Mutating a minibinder against Lactococcus arsenate reductase

The starting design is an 83-residue minibinder that lays two helices against arsenate reductase from Lactococcus. None of these binders has been made or assayed, so every structure and binding effect is a prediction.

Target: MIKIYFRGGCHSSQRALAWFEKYNLEIQKRQVNRISRDDLLKLLQLSDEGLKDITKRPVKSSAKIKRALDYMETLSFNEALDYILAHPYILQTPIIIKDNNLLIGYSEDEIRRFLPREYRRHQLKTE

Starting binder: QEEEEELEREFRRLLQIWRRFQRRGRKHLRKFRRYLRNGNRGASEELREAFRRFLRQARFLQSGFQELFREAEERAEEERERQ

The predicted pose of the binder on its target:
Amino acid sequence: MIKIYFRGGCHSSQRALAWFEKYNLEIQKRQVNRISRDDLLKLLQLSDEGLKDITKRPVKSSAKIKRALDYMETLSFNEALDYILAHPYILQTPIIIKDNNLLIGYSEDEIRRFLPREYRRHQLKTE
Amino acid sequence: QEEEEELEREFRRLLQIWRRFQRRGRKHLRKFRRYLRNGNRGASEELREAFRRFLRQARFLQSGFQELFREAEERAEEERERQ
Repeated sequence: MIKIYFRGGCHSSQRALAWFEKYNLEIQKRQVNRISRDDLLKLLQLSDEGLKDITKRPVKSSAKIKRALDYMETLSFNEALDYILAHPYILQTPIIIKDNNLLIGYSEDEIRRFLPREYRRHQLKTE
Repeated sequence: QEEEEELEREFRRLLQIWRRFQRRGRKHLRKFRRYLRNGNRGASEELREAFRRFLRQARFLQSGFQELFREAEERAEEERERQ
């Protein structure tokens, strides 16, 4: 089952949701402020750069978010997880998870890896 | 019993995060060796920034293991006090 954490008002989240609907793929969608601790740990398990990969970029972020990211970087492992769970607005959205595949943000090329194998096979044959 | 299983799950999760960290470390090691042999100045700043991020991640993961072991010790002490 494909799970998507999204935020209302996030254009990239809207694009990802529209993409999955366009391909009529079954998804479980949740607002990012409902992210579980287990899923947050899974993001770290699947990410290359840890906290940096799963949080917003400071350069493109408001002063509030920049301060939150700076504070997060001073925290120990479990303190940082607790902080993120209390301040989920610092997470980059959308967050797309299936099994051991992770995509953070919208990427037209990368999102295709969530298509079922049989769906891709049919596309090649009929088109 | 459930507490022991929970601590074991937490340990396994940290180990999986650490294994991914190790794979990145080997990649950085190869880049570092290439830099030492060639002395490319353009690549040294990018490499230095990558190592700073790598070291920050190492300290972050270390804190996770330290916190886990502290939690395990505290639970063991509480169990002894109940007996």

Target residues are always marked as such; all others belong to the binder. On helix 1, Leu14 and Ile17 meet target Phe77, Arg13 pairs with target Asp38, and Arg20 and Arg24 reach an acidic loop at target Asp48 and Glu49. On helix 2, Phe60 nestles among target Leu51, Ser76, Phe77 and Ala80, while Ser63 and Glu67 form hydrogen bonds nearby. Each mutant is built on and compared with the current lead, initially this design.

What do Leu14→Ala and Phe60→Lys do?

Result: Computed binding goes down sharply, and no reliable pose emerges. Both original side chains touch target Phe77. Shortening one and putting a charge on the other probably spoils this hydrophobic contact.

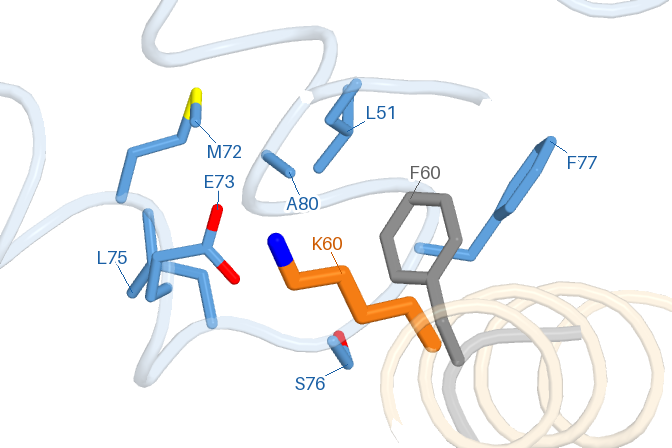
Phe60→Lys on the lead's pose near target Leu51 and Phe77, with the old side chain gray, the new orange and target residues blue. Only one of the repeated predictions is pictured each time, with dashes for its possible hydrogen bonds; the description keeps to bonds found in a majority of the models.

How do Arg20→Leu, Gln57→Glu, Leu61→Val and Glu67→Asp fare together?

Result: Predicted binding is greatly reduced, and the binder's placement is uncertain. Leucine cannot keep Arg20's salt bridge to target Asp48, and aspartate may be too short for Glu67's hydrogen bonds to target Ser76 and Asn78. Gln57 and Leu61 only graze the target beforehand.

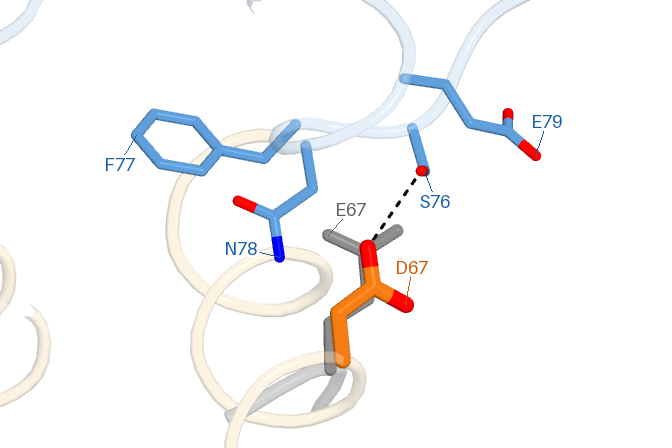
Glu67→Asp beside target Ser76 and Asn78.

What follows from Gln16→His and Arg56→Ser?

Result: The pair is predicted to weaken binding, with no dependable pose. Gln16 hydrogen-bonds to target Gln45, which the stiffer histidine may fail to do. Arg56 has only a glancing contact with target Glu73 to lose.

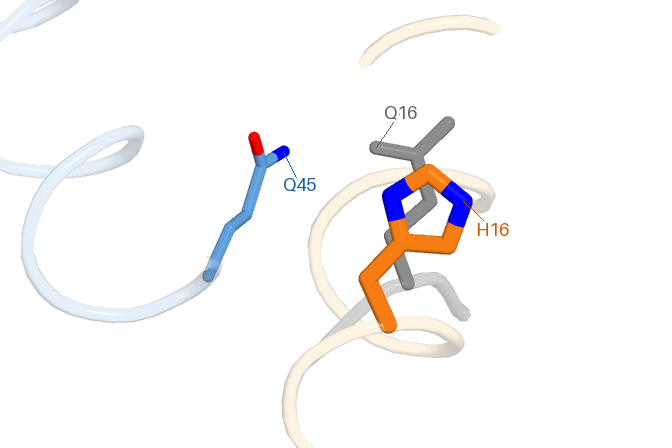
Gln16→His beside target Gln45.

What about Ile17→Thr, Arg24→Asn, Arg53→Asn and Gln57→Lys?

Result: Computed binding goes far down, leaving the new contacts unknown. Ile17 rests against target Leu44, Gln45 and Phe77, a largely nonpolar patch that probably suits threonine less well. Asn24 also lacks the charge to pair with target Glu49.

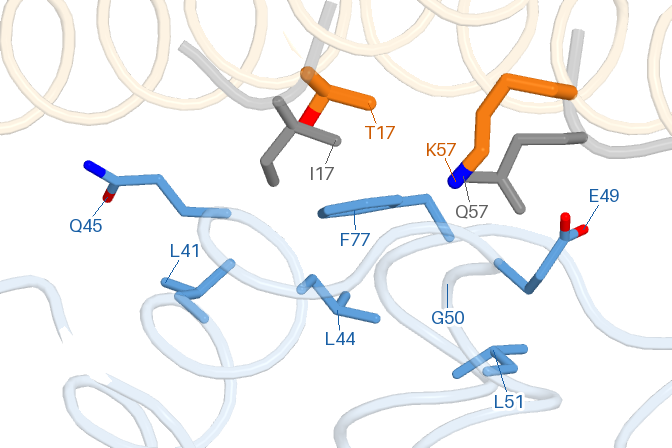
Ile17→Thr and Gln57→Lys on the lead's pose near target Leu44, Glu49 and Phe77.

What if Ile17→Thr comes with Arg53→Glu?

Result: Predicted binding is again much reduced, with no settled pose. Glu53 should remove the repulsion between Arg53 and target Lys52, so suspicion falls on lost packing at position 17, although neither mutation is isolated.

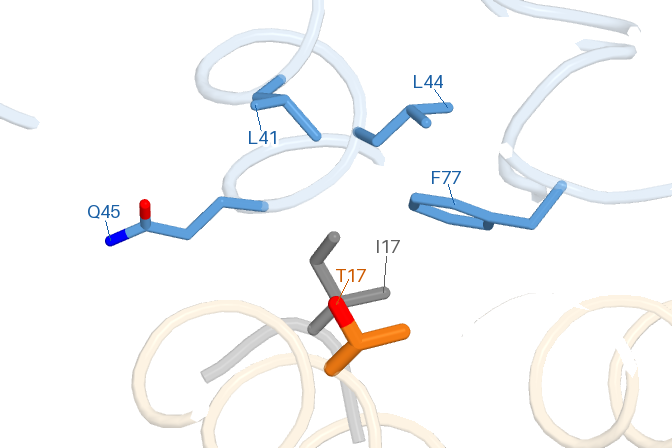
Ile17→Thr on the lead's pose near target Leu44, Gln45 and Phe77.

How does the binder respond to Leu14→Asp and Glu67→Tyr?

Result: Computed binding drops steeply, and the binder cannot be placed reliably. Aspartate would bring a charge against target Phe77, while bulky tyrosine is unlikely to reproduce glutamate's hydrogen bonds to target Ser76 and Asn78.

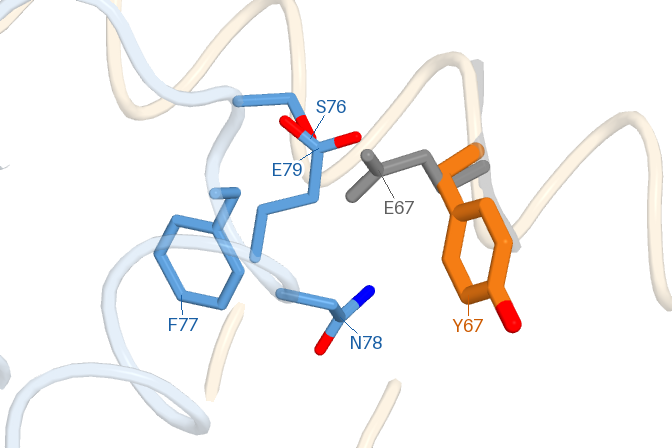
Glu67→Tyr on the lead's pose near target Ser76 and Asn78.

What is the effect of Arg20→Ile and Leu61→Val?

Result: They are predicted to weaken binding greatly, and the pose is unresolved. Isoleucine's side chain can neither pair with target Asp48 nor hydrogen-bond to the target's backbone. Having no polar contact here plausibly costs more than trimming Leu61, which merely brushes target Phe77.

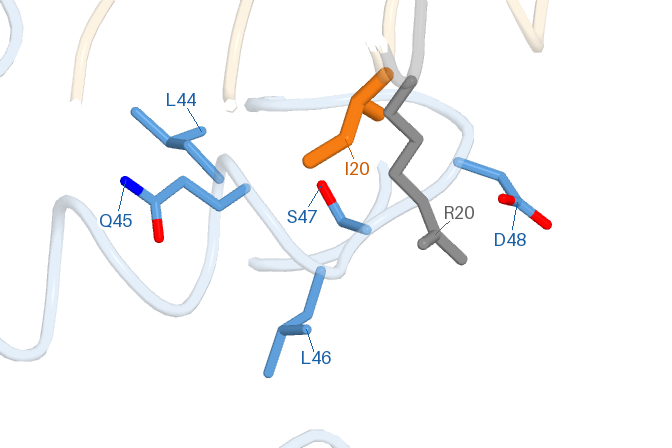
Arg20→Ile beside target Leu46 and Asp48.

What happens with Arg20→Asn and Gln57→Tyr?

Result: Predicted binding is improved, and this mutant becomes the current lead. Asn20 trades arginine's loop contacts for a hydrogen bond to the backbone of target Gln45, and Arg24 loses its salt bridge to target Glu49. However, Tyr57 now lies against target Gly50, and Leu61 closes onto target Phe77. Glycine leaves room for a ring, and the added packing may outweigh the lost charge pairs.

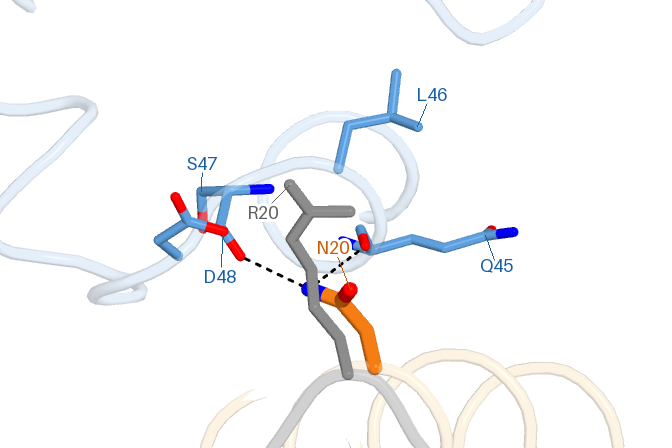
Arg20→Asn beside target Gln45 and Asp48.

What comes of Arg13→Leu, Asn20→Tyr, Arg24→Asn and Phe60→Val?

Result: Computed binding goes down heavily, without a trustworthy pose. Valine is probably too small to fill Phe60's place between target Leu51 and Ala80, and Leu13 offers target Asp38 no polar partner. The other mutations may contribute too.

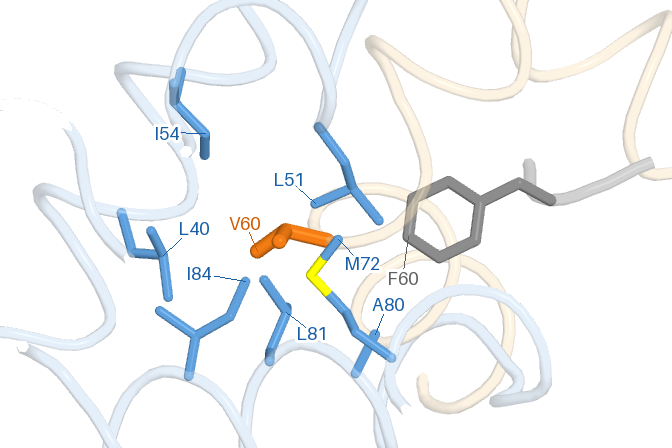
Phe60→Val on the lead's pose near target Leu51 and Ala80.

How do Ser63→Asn and Glu67→Leu perform?

Result: Predicted binding is severely reduced, and the binder's position is uncertain. Leucine cannot make Glu67's hydrogen bonds to target Ser76 and Asn78. Asparagine may also fit poorly where the small Ser63 bonds to the backbone of target Phe77.

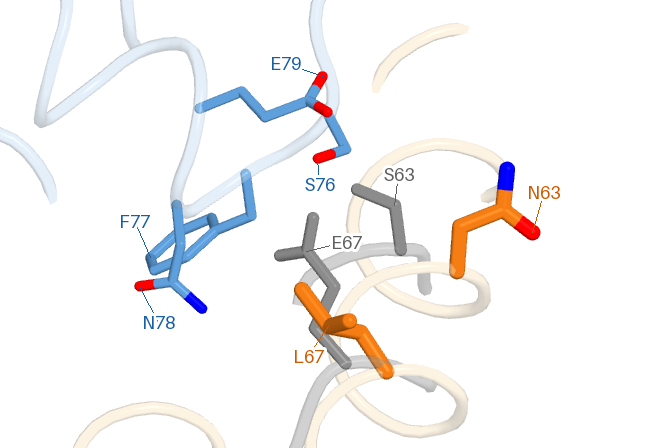
Ser63→Asn and Glu67→Leu on the lead's pose near target Ser76, Phe77 and Asn78.

What if Arg53→Tyr is paired with Glu67→Asp?

Result: The combination is predicted to weaken binding greatly, and no clear pose is found. In the current lead, Arg53 rests on target Lys52 and forms a salt bridge with target Glu49, which tyrosine cannot replace. Aspartate keeps Glu67's charge but is one carbon shorter, so it may fall short of target Ser76 and Asn78.

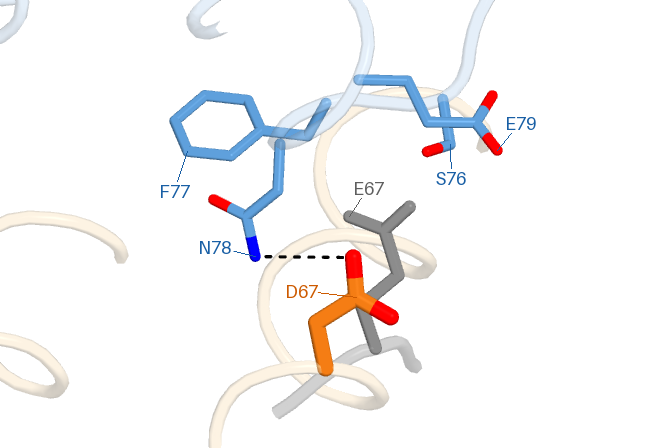
Glu67→Asp beside target Ser76 and Asn78.

What do Arg13→Gln, Asn20→Arg, Arg52→Glu and Ser63→Thr do together?

Result: Computed binding goes up, and all four pass into the current lead. Arg20 regains its bonds to target Leu46 and Asp48, and Arg24 again pairs with target Glu49. Gln13 hydrogen-bonds to target Asp38 while Arg9 takes over the salt bridge. Thr63 preserves serine's contacts, and position 52 has no lasting contact before or after. Restoring the loop's charge pairs while keeping Tyr57 is a plausible, unproven explanation.

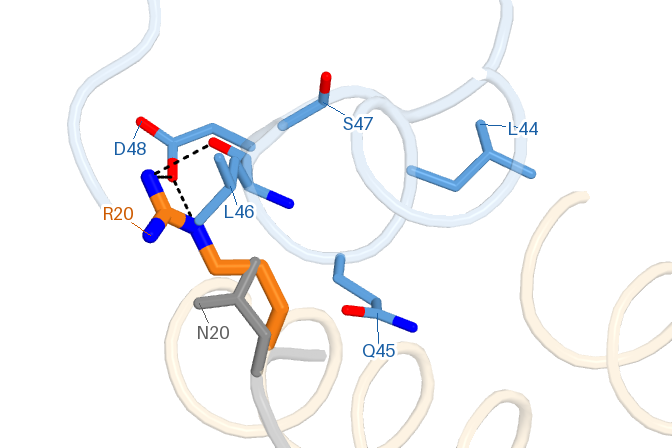
Asn20→Arg beside target Leu46 and Asp48.

How do Arg9→Lys, Leu14→Met, Phe60→Pro and Glu67→Gln fare?

Result: Predicted binding is sharply reduced, and the new contacts cannot be assigned. Proline is the likeliest cause, since it removes the ring lying against target Leu51 and Phe77 and tends to break helices. The three milder mutations also alter contacting residues and may add to the loss.

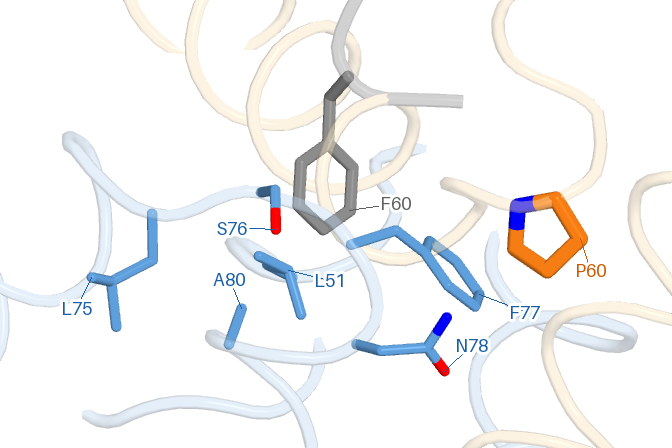
Phe60→Pro on the lead's pose near target Leu51, Phe77 and Ala80.

What follows from Arg20→Glu and Arg53→Glu?

Result: Computed binding goes down steeply, with no reliable placement. Glu20 would face target Asp48 with a like charge, probably turning a salt bridge into repulsion. Arg53 hardly reaches target Lys52 in this lead, but Glu53 would add another negative charge near the acidic loop.

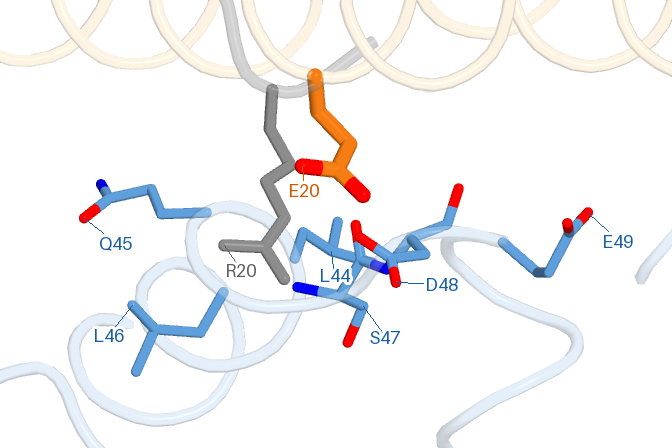
Arg20→Glu on the lead's pose near target Asp48 and Glu49.

What about Gln16→Leu, Arg20→Ser, Arg24→Lys and Leu61→Trp?

Result: Predicted binding is much reduced. Ser20 bonds to the backbone of target Gln45 but gives up arginine's contacts along the loop, and Trp61 only skims target Phe77, where leucine sat closely. Leu16 still touches target Gln45, and Lys24 moves its salt bridge from target Glu49 to target Asp48. The losses at positions 20 and 61 may outweigh new packing by Gln13 and Tyr57.

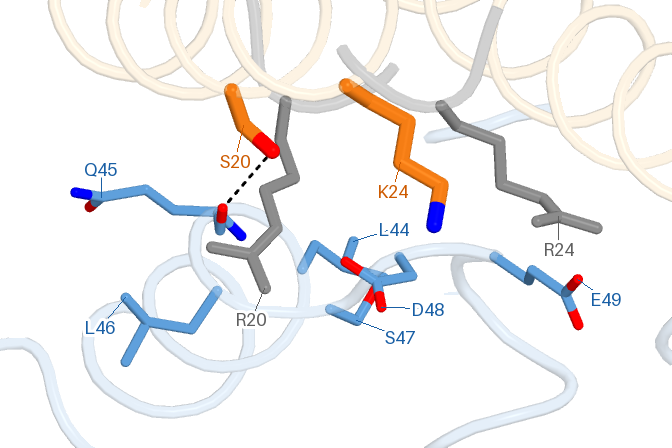
Arg20→Ser and Arg24→Lys beside target Gln45, Asp48 and Glu49.

What is the effect of Arg24→Tyr and Phe32→Tyr?

Result: They are predicted to strengthen binding, and both join the current lead. Tyr24 lies against target Asp48 and Glu49 as arginine did, while the salt bridge to target Glu49 passes to Arg53, which also settles against target Lys52. The loop thus keeps a charged partner and gains a ring, which may explain the gain. Position 32 stays off the interface, though an indirect effect is possible.

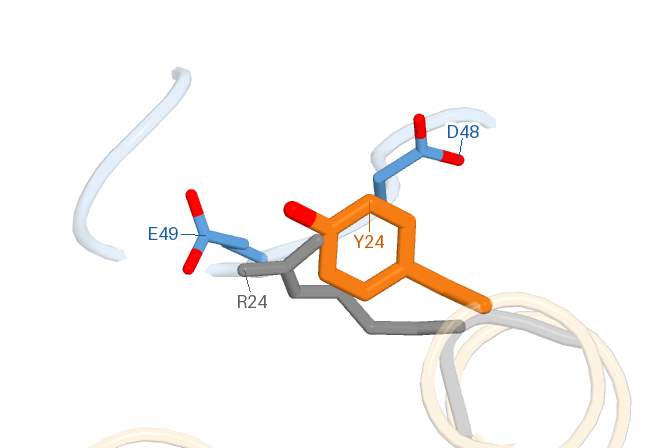
Arg24→Tyr beside target Asp48 and Glu49.

What happens with Arg20→Gln and Phe21→Tyr?

Result: Computed binding goes far down. Gln20 keeps the packing against target Gln45, Leu46 and Ser47, but loses the backbone hydrogen bond and offers target Asp48 a hydrogen bond instead of a salt bridge. Those losses may exceed the value of a new bond from Tyr24 to target Glu49. Position 21 makes no lasting target contact, so any part it plays is unexplained.

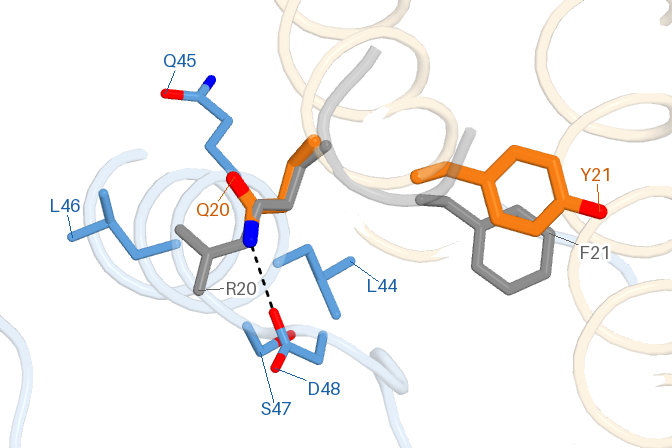
Arg20→Gln and Phe21→Tyr, shown with target Gln45, Leu46 and Asp48.

The best design is the lead formed by Arg24→Tyr and Phe32→Tyr, which also carries Arg13→Gln, Arg52→Glu, Gln57→Tyr and Ser63→Thr. Its predicted binding is greatly improved over the start, and its interface is modelled with confidence.

Final binder: QEEEEELEREFRQLLQIWRRFQRYGRKHLRKYRRYLRNGNRGASEELREAFERFLRYARFLQTGFQELFREAEERAEEERERQ

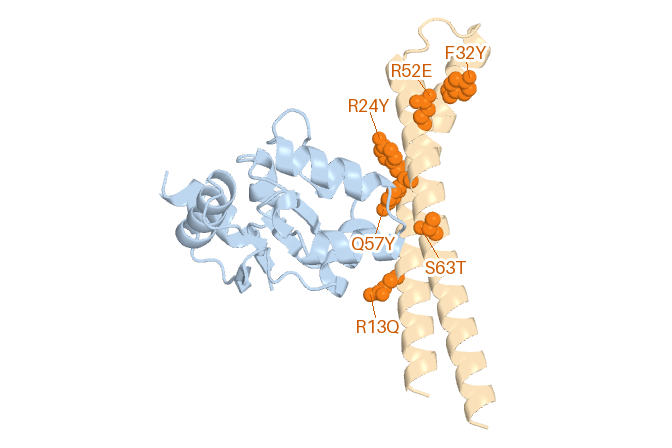
The final complex, with the target pale blue, the binder pale orange and side chains that differ from the start as orange spheres.

For this target, the predictions favor a hydrophobic center: Leu14, Ile17, Phe60 and Leu61 around target Phe77. Beside it they favor serine or threonine at position 63 and a full-length glutamate at 67, bonding to the stretch from target Ser76 to Asn78. At the acidic loop, the preferred arrangement has Arg20 paired with target Asp48, Arg53 with target Glu49, and tyrosines at 24 and 57 lying alongside. Gln16 covers target Gln45, and target Asp38 keeps an arginine partner from position 9 or 13.

The predictions disfavor small, polar or charged side chains in the center, proline at 60, shorter or nonpolar residues at 67, and nonpolar or acidic ones at 20. Every mutant combines several mutations, so these preferences are inferred from patterns and none is established singly.